# Substitutions in a minibinder against an HTH hxlR-type domain

The surface this binder covers on its target, an HTH hxlR-type domain-containing protein, consists of one face of a helix, the neighbouring strands and a lysine-bearing loop at the end of another helix. It mixes nonpolar side chains with polar and charged ones. The binder is a helical minibinder of 76 residues. All structures and binding outcomes here are computed predictions, not experimental measurements.

Target sequence: MSVYERKIPVDLTCGINIAMEVIGSKWKLCIIDLINRKVTRPKDMNETIAGINKRVLQQQLKELEISGMISKTVYAEVPLRVEYFLTEIGLSILPLLRSIEDWGNLYASLSNKDD

Starting binder sequence: SEMRELFARLDRLSRRLRQRIEERGKEGAGARRDFEAAKEAFAADVSKGDIPAALRRRIRDLEEIARKHGMEDLIQ

Here is the predicted structure of the unmutated complex.
Amino acid sequence: MSVYERKIPVDLTCGINIAMEVIGSKWKLCIIDLINRKVTRPKDMNETIAGINKRVLQQQLKELEISGMISKTVYAEVPLRVEYFLTEIGLSILPLLRSIEDWGNLYASLSNKDD
Amino acid sequence: SEMRELFARLDRLSRRLRQRIEERGKEGAGARRDFEAAKEAFAADVSKGDIPAALRRRIRDLEEIARKHGMEDLIQ
């Protein structure tokens, strides 16, 4: 969507639009991948993802939780320890995530010209 | 509707298993290994594209883990 158009209603009958509402930010698939790789604490995610600040990370986690892709366990410790895990819906996206990664690697390889 | 019910049943079983395994600490290590290993099989099944079949197999796999490790009370 462009800023000039201001706001275009999401067509929720289109599966691609639905998917983009759930995972269509810069960071959400990276966060899902990290949780799958056992990077489950927000502190560790923040140290792993280059360029994300803590406020943006917390917002992304909240949105993923609201959409049902992830959930958390809160351990009663001092300080509180929060760890995220993928829900079953979140787990079901992993093959798509791998395909996107494979396509991105392919696209990057096509930009490297052979002499 | 069937997909929603399968996911809801699966999500409930998965959450209960995860919680029970965590409560067992060291004694839950075998169940934890089986639980983590089953995630890879589920992802492989999803990639084949028959999502209802993948969900039914996922449920059976988690129920088998529950039976193997004395957590049958979690199966409903």
């Amino acid at each position: 969507m462009s800023v000039y158009e201001r706001k275009i209603p999401v067509d929720l009958t289109c599966g691609i639009n639905i998917a983009m509402e759930v995972i269509g930010s810069k960071w959400k698939l990276c966060i899902i991948d990290l949780i799958n790789r056992k990077v489950t604490r927000p502190k560790d995610m923040n140290e792993t993802i280059a360029g994300i600040n803590k406020r943006v990370l917390q917002q992304q986690l909240k949105e993923l939780e609201i959409s049902g892709m992830i959930s958390k366990t809160v351990y009663a410790e001092v300080p509180l320890r929060v760890e995220y895990f993928l829900t079953e819906i979140g787990l079901s996206i992993l093959p798509l995530l791998r395909s996107i990664e494979d396509w991105g690697n392919l696209y990057a390889s096509l930009s490297n010209k052979d002499d | 509707s069937e997909m929603r019910e399968l996911f809801a049943r699966l999500d409930r079983l998965s959450r209960r298993l995860r919680q029970r395994i965590e409560e067992r600490g060291k004694e839950g290590a075998g169940a934890r290994r089986d639980f983590e290993a089953a995630k890879e099989a589920f992802a492989a099944d999803v990639s084949k594209g028959d999502i209802p079949a993948a969900l039914r197999r996922r449920i059976r796999d988690l129920e088998e883990i529950a039976r193997k490790h004395g957590m049958e009370d979690l199966i409903q």

In the starting model, the binder's first helix runs past target Glu88, Ile89 and Ser92 to the strand residues Ser71 and Phe85. Its second helix covers target Leu91, Ser92 and Pro95, and binder Glu36 forms a salt bridge with target Lys38. From the third helix, binder Arg58 pairs with target Glu88. Each mutant is made from the running best, initially the starting design, and compared with it.

## Around target Glu88 and Ser92

F42Y+R58E is predicted to be deleterious. Binder Phe42 normally rests against target Leu91 and Ser92, while Arg58 supplies the salt bridge to target Glu88. The mutant cannot be placed reliably on the target, so its contacts are unknown. Putting one carboxylate opposite another is a plausible cause, although the added tyrosine hydroxyl may also contribute.

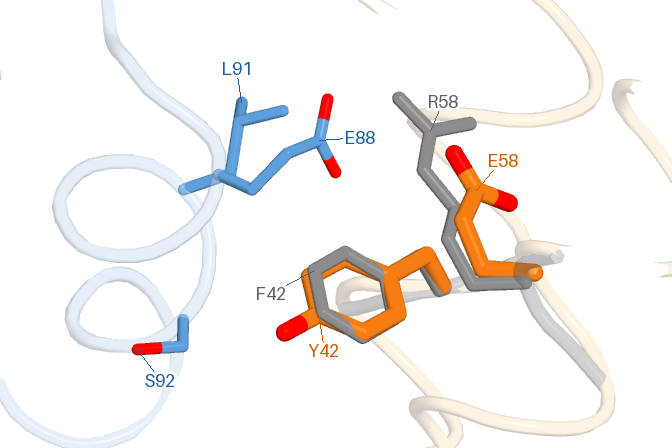
F42Y+R58E is overlaid on the earlier pose near target Glu88, Leu91 and Ser92, with old side chains gray, new ones orange and target residues blue. In every panel, a dashed line is a polar contact in that particular model; the text goes by what most predictions agree on, which may be fewer bonds.

The prediction for L10H+E22F is also deleterious. Binder Leu10 lies against target Glu88, and binder Glu22 only grazes target Tyr75. With rings at both positions, no dependable binding arrangement emerges, and the two effects cannot be separated.

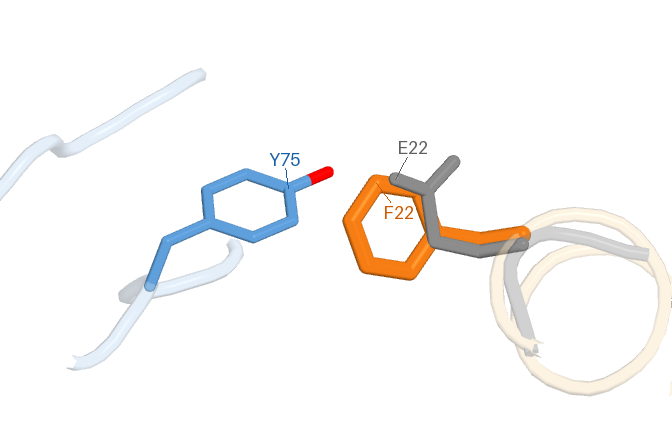
E22F is shown beside target Tyr75, with the mutant superimposed on the earlier pose.

F7M+R58H is predicted to be deleterious as well. The ring of binder Phe7 spans target Glu88, Ile89 and Ser92, and methionine lacks that flat surface. Histidine, shorter than arginine and mostly uncharged, is unlikely to preserve the salt bridge to target Glu88. Either loss could explain why this mutant's placement is uncertain.

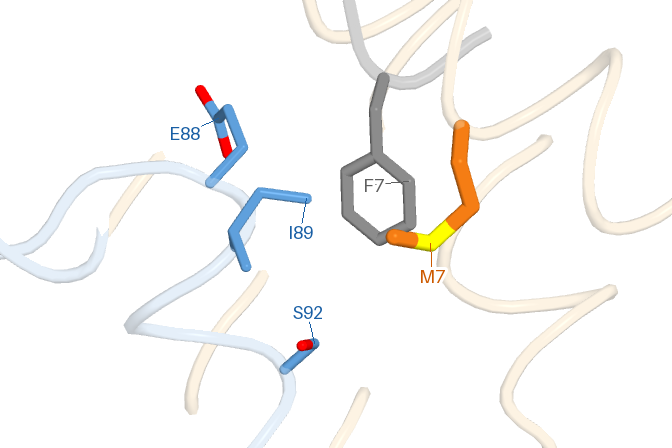
F7M is shown with target Glu88, Ile89 and Ser92.

On its own, S14R is predicted to be deleterious. Binder Ser14 sits against target Glu88 and hydrogen-bonds to it, whereas the arginine mutant has no trustworthy bound model. Although arginine complements glutamate in charge, the likely reading is that a site this close to the target has too little room for it.

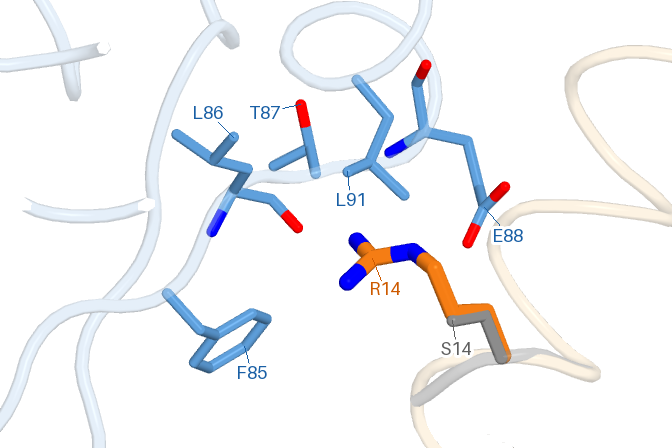
S14R is overlaid on the earlier pose among target Phe85, Leu86, Thr87, Glu88 and Leu91.

## Target Pro95 and the strand surface

A43V is predicted to be beneficial. Binder Ala43 only just reaches target Pro95, while valine makes nonpolar contact with both Leu94 and Pro95 of the target. The added methyl groups appear to fill a gap between the helices without burying a polar group. This mutant becomes the running best.

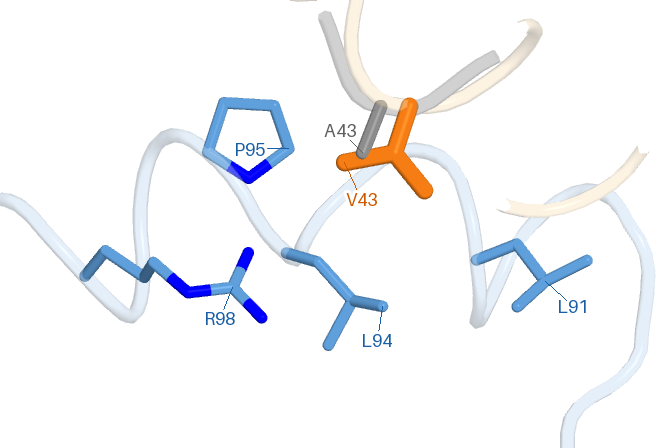
A43V is shown with target Leu91, Leu94, Pro95 and Arg98.

For R18A, the predicted effect is deleterious. Binder Arg18 leans on target Phe85, but alanine keeps no consistent contact with the target. The hydrogen bond from binder Arg15 to target Ser71 disappears too, suggesting that the long arginine helps hold this part of the first helix against the strands.

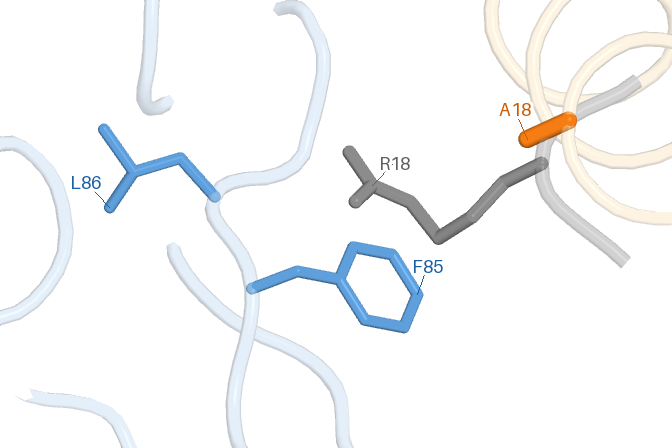
R18A is shown beside target Phe85 and Leu86.

L10I+S14H is predicted to be strongly deleterious. Both original binder residues touch target Glu88, and the mutant cannot be positioned with confidence. Histidine may crowd the serine's site, as proposed for arginine, while isoleucine branches close to the backbone and may fit differently from leucine.

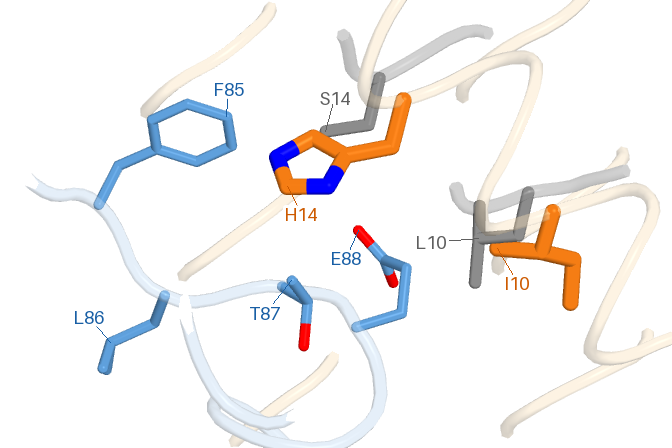
L10I+S14H is shown with target Phe85, Leu86, Thr87 and Glu88.

A strongly deleterious effect is also predicted for R18S+V46N. It removes the binder arginine that meets target Phe85 and puts a polar amide where binder Val46 covers target Ser92 and Pro95. No reliable complex results, perhaps because the first and second helices lose support together.

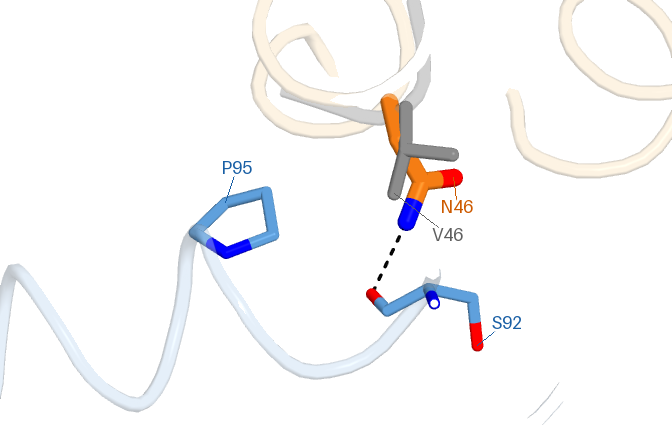
V46N is shown next to target Ser92 and Pro95.

E22F+S47V is predicted to be deleterious. Binder Phe22 makes fuller contact with target Tyr75 than the glutamate does, and binder Val47 touches target Pro95 just as the serine does. These contacts do not explain the result, a reminder that more contact need not mean a better design.

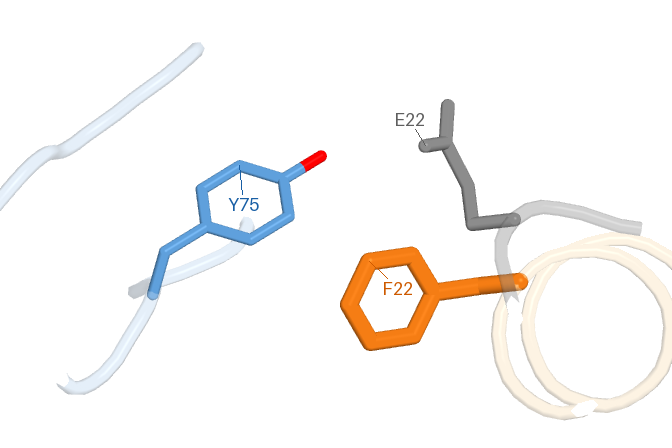
E22F is shown alongside target Tyr75.

S47A+I51M is predicted to be beneficial. Binder Ala47 keeps the contact with target Pro95, and binder Met51 brushes target Ser92, where isoleucine has no lasting target contact. Alanine favors helices and offers a nonpolar surface to the proline ring, while flexible methionine can reach farther than isoleucine. Either could account for the gain, and both join Val43 in the running best.

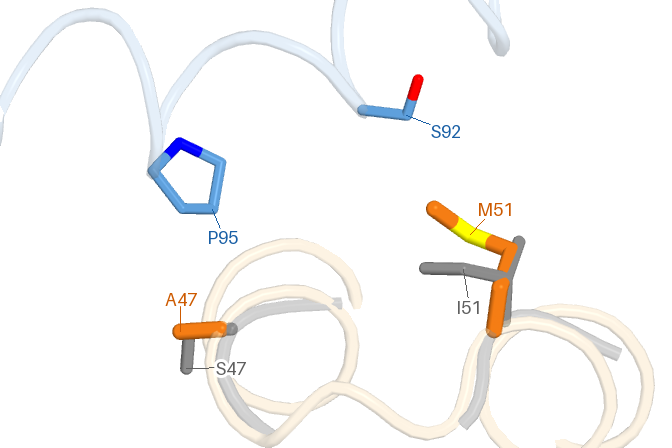
S47A+I51M is shown with target Ser92 and Pro95.

## Along the target helix and out to Asn36

The pair F7L+A47S is predicted to be deleterious. In the running best, binder Phe7 contacts target Glu88 and Ile89, and leucine retains only Ile89. The restored binder Ser47 still meets target Pro95. Binder Asp11 gains contact with target Glu88, including a hydrogen bond to its backbone, but this apparently does not offset losing the ring, the alanine or both.

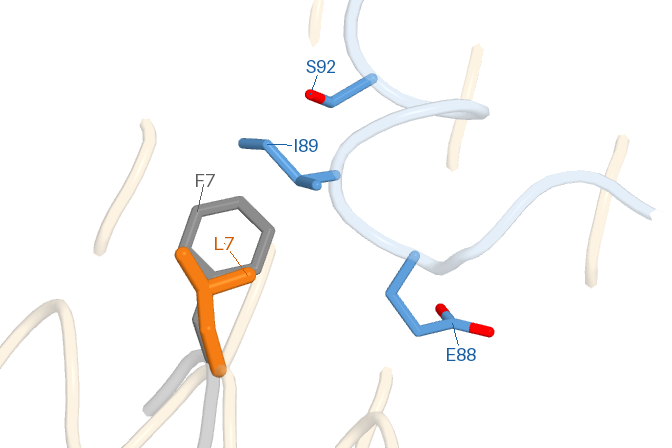
F7L is shown near target Glu88, Ile89 and Ser92.

K39L alone is predicted to be strongly deleterious. Binder Lys39 lies against target Leu91 and, in the running best, hydrogen-bonds to target Asn36, despite sitting near the positive charge of target Lys38. Leucine keeps the Leu91 contact and removes the like-charge pairing but loses the hydrogen bond. Binder Asp11 again engages the backbone of target Glu88, close to its negative side chain. The result suggests that a long side chain with a donor tip matters more at binder position 39 than relief from repulsion.

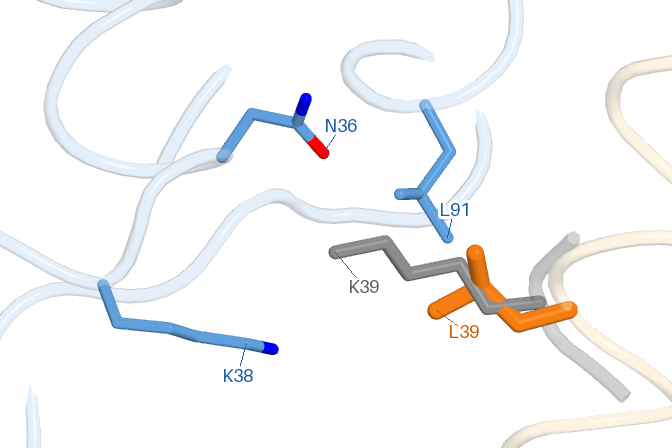
K39L is shown with target Asn36, Lys38 and Leu91.

For F7R+L10N, the prediction is again strongly deleterious. The binder's nonpolar cover over target Glu88 and Ile89 gives way to a charged and a polar side chain, and the binding geometry becomes uncertain. Such groups are costly to remove from water, which may outweigh any attraction between the arginine and target Glu88.

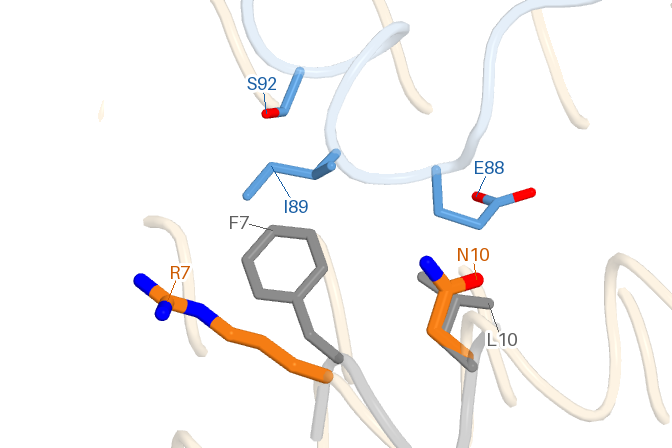
F7R+L10N is superimposed on the earlier pose beside target Glu88, Ile89 and Ser92.

V46M is predicted to be deleterious. Binder Met46 touches target Ser92 and Pro95, the same partners as valine, so the contacts offer no clear reason. Compact valine may simply fit better than a longer chain that must give up flexibility on binding.

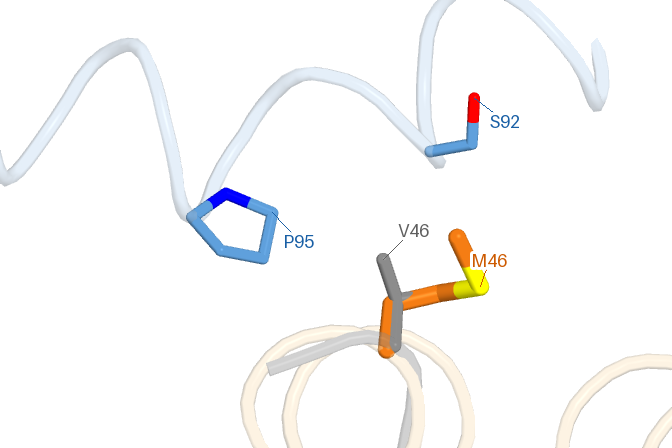
V46M is shown against target Ser92 and Pro95.

## Target Tyr75, the helix face and Lys38

E22D+A47G is predicted to be deleterious. Binder Glu22 hydrogen-bonds to target Tyr75 in the running best, but the shorter aspartate hardly reaches it. Binder Gly47 likewise keeps only a faint contact with target Pro95, and glycine tends to loosen helices. Both shortenings may contribute, and the reappearing bond from binder Asp11 to the target Glu88 backbone does not rescue the mutant.

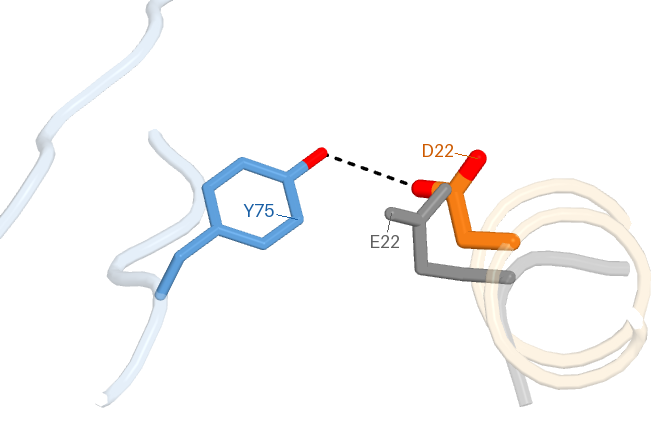
E22D is shown beside target Tyr75.

The predicted effect of L10P+F42L is strongly deleterious. Proline replaces the binder leucine that meets target Glu88 and, lacking a backbone NH, probably distorts the first helix. The other substitution removes the aromatic ring from target Leu91 and Ser92. No credible bound arrangement remains, and neither change can be blamed alone.

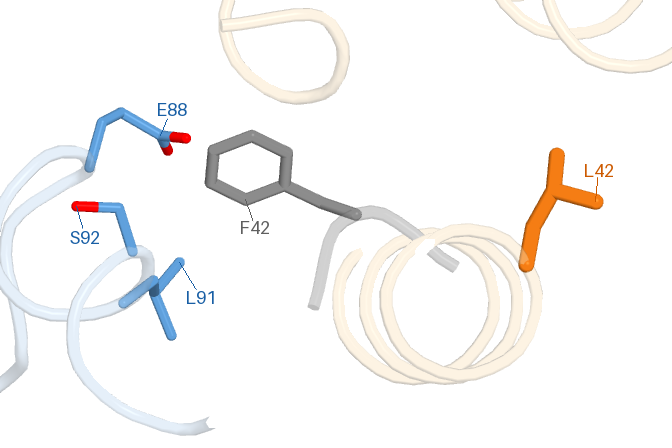
F42L is overlaid on the earlier pose with target Glu88, Leu91 and Ser92.

F7I+A47E is predicted to be deleterious. Like leucine, isoleucine at binder position 7 holds on to target Ile89 but loses target Glu88. Binder Glu47 still touches target Pro95, though it brings a charge beside a nonpolar ring. Reduced coverage, the new charge or both could be responsible.

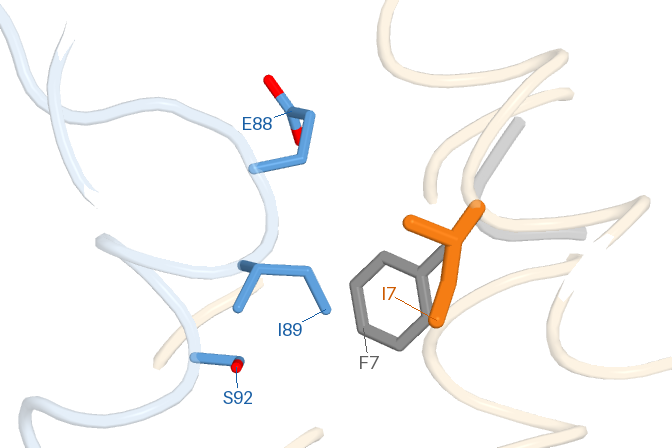
F7I is shown with target Glu88, Ile89 and Ser92.

L10A+K39R is predicted to be beneficial and becomes the running best. Binder Ala10 still contacts target Glu88. Binder Arg39 preserves the hydrogen bond to target Asn36 and the contact with target Leu91, remaining near target Lys38. Elsewhere, binder Phe7 regains target Ser92, and binder Asp11 bonds to the backbone of target Glu88 despite their like charges. The smaller alanine may let the first helix settle, or arginine may be the better donor, but neither is tested alone. The Asp11 bond also occurs in deleterious mutants, so it is not a sufficient explanation.

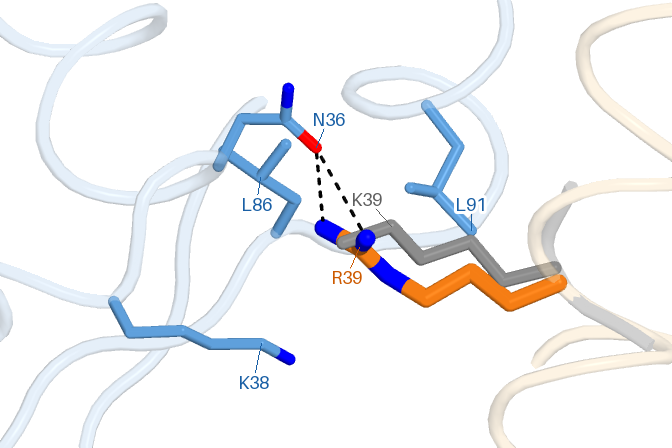
K39R is shown with target Asn36, Lys38, Leu86 and Leu91.

## The whole interface

The best design overall carries L10A+K39R+A43V+S47A+I51M. Together these substitutions are predicted to be strongly beneficial relative to the start, and the interface is modelled with confidence.

Final binder sequence: SEMRELFARADRLSRRLRQRIEERGKEGAGARRDFEAAREAFVADVAKGDMPAALRRRIRDLEEIARKHGMEDLIQ

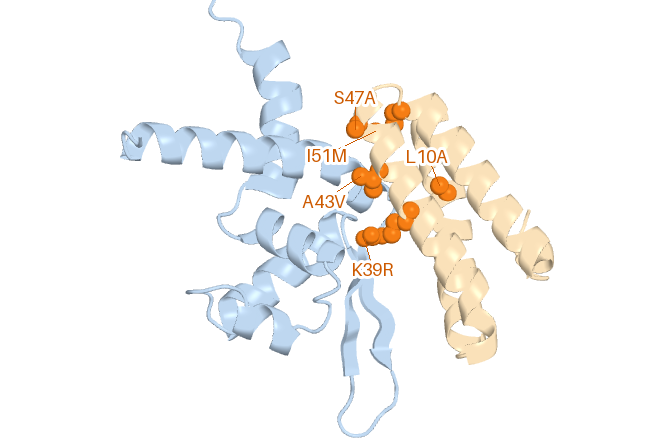
The final complex is shown with the target pale blue, the binder pale orange and side chains that differ from the start as orange spheres.

The predictions favor a binder that covers the target helix with closely fitted nonpolar side chains. Binder Phe7 lies over target Glu88, Ile89 and Ser92, and binder Phe42 meets target Leu91. The binder's compact Val43, Val46 and Ala47 surround target Pro95, with binder Met51 against target Ser92. Of these, only the valines are supported by single substitutions, while the rest are inferred from pairs.

Around that patch, the favored binder has a small Ser14 hydrogen-bonding to target Glu88, a long Arg18 reaching target Phe85, and arginine or lysine at position 39 donating to target Asn36. Alanine is enough at binder position 10, at least alongside Arg39. The best design also retains the salt bridges from binder Arg58 to target Glu88 and from binder Glu36 to target Lys38, though the latter is never varied.

The clearest things to avoid in the binder, according to the predictions, are bulk at position 14, truncation at 18, leucine in place of the donor at 39 and a longer chain at 46. The paired substitutions also argue, less directly, against replacing either interface phenylalanine or Arg58, and against putting proline or glycine into the contacting helices.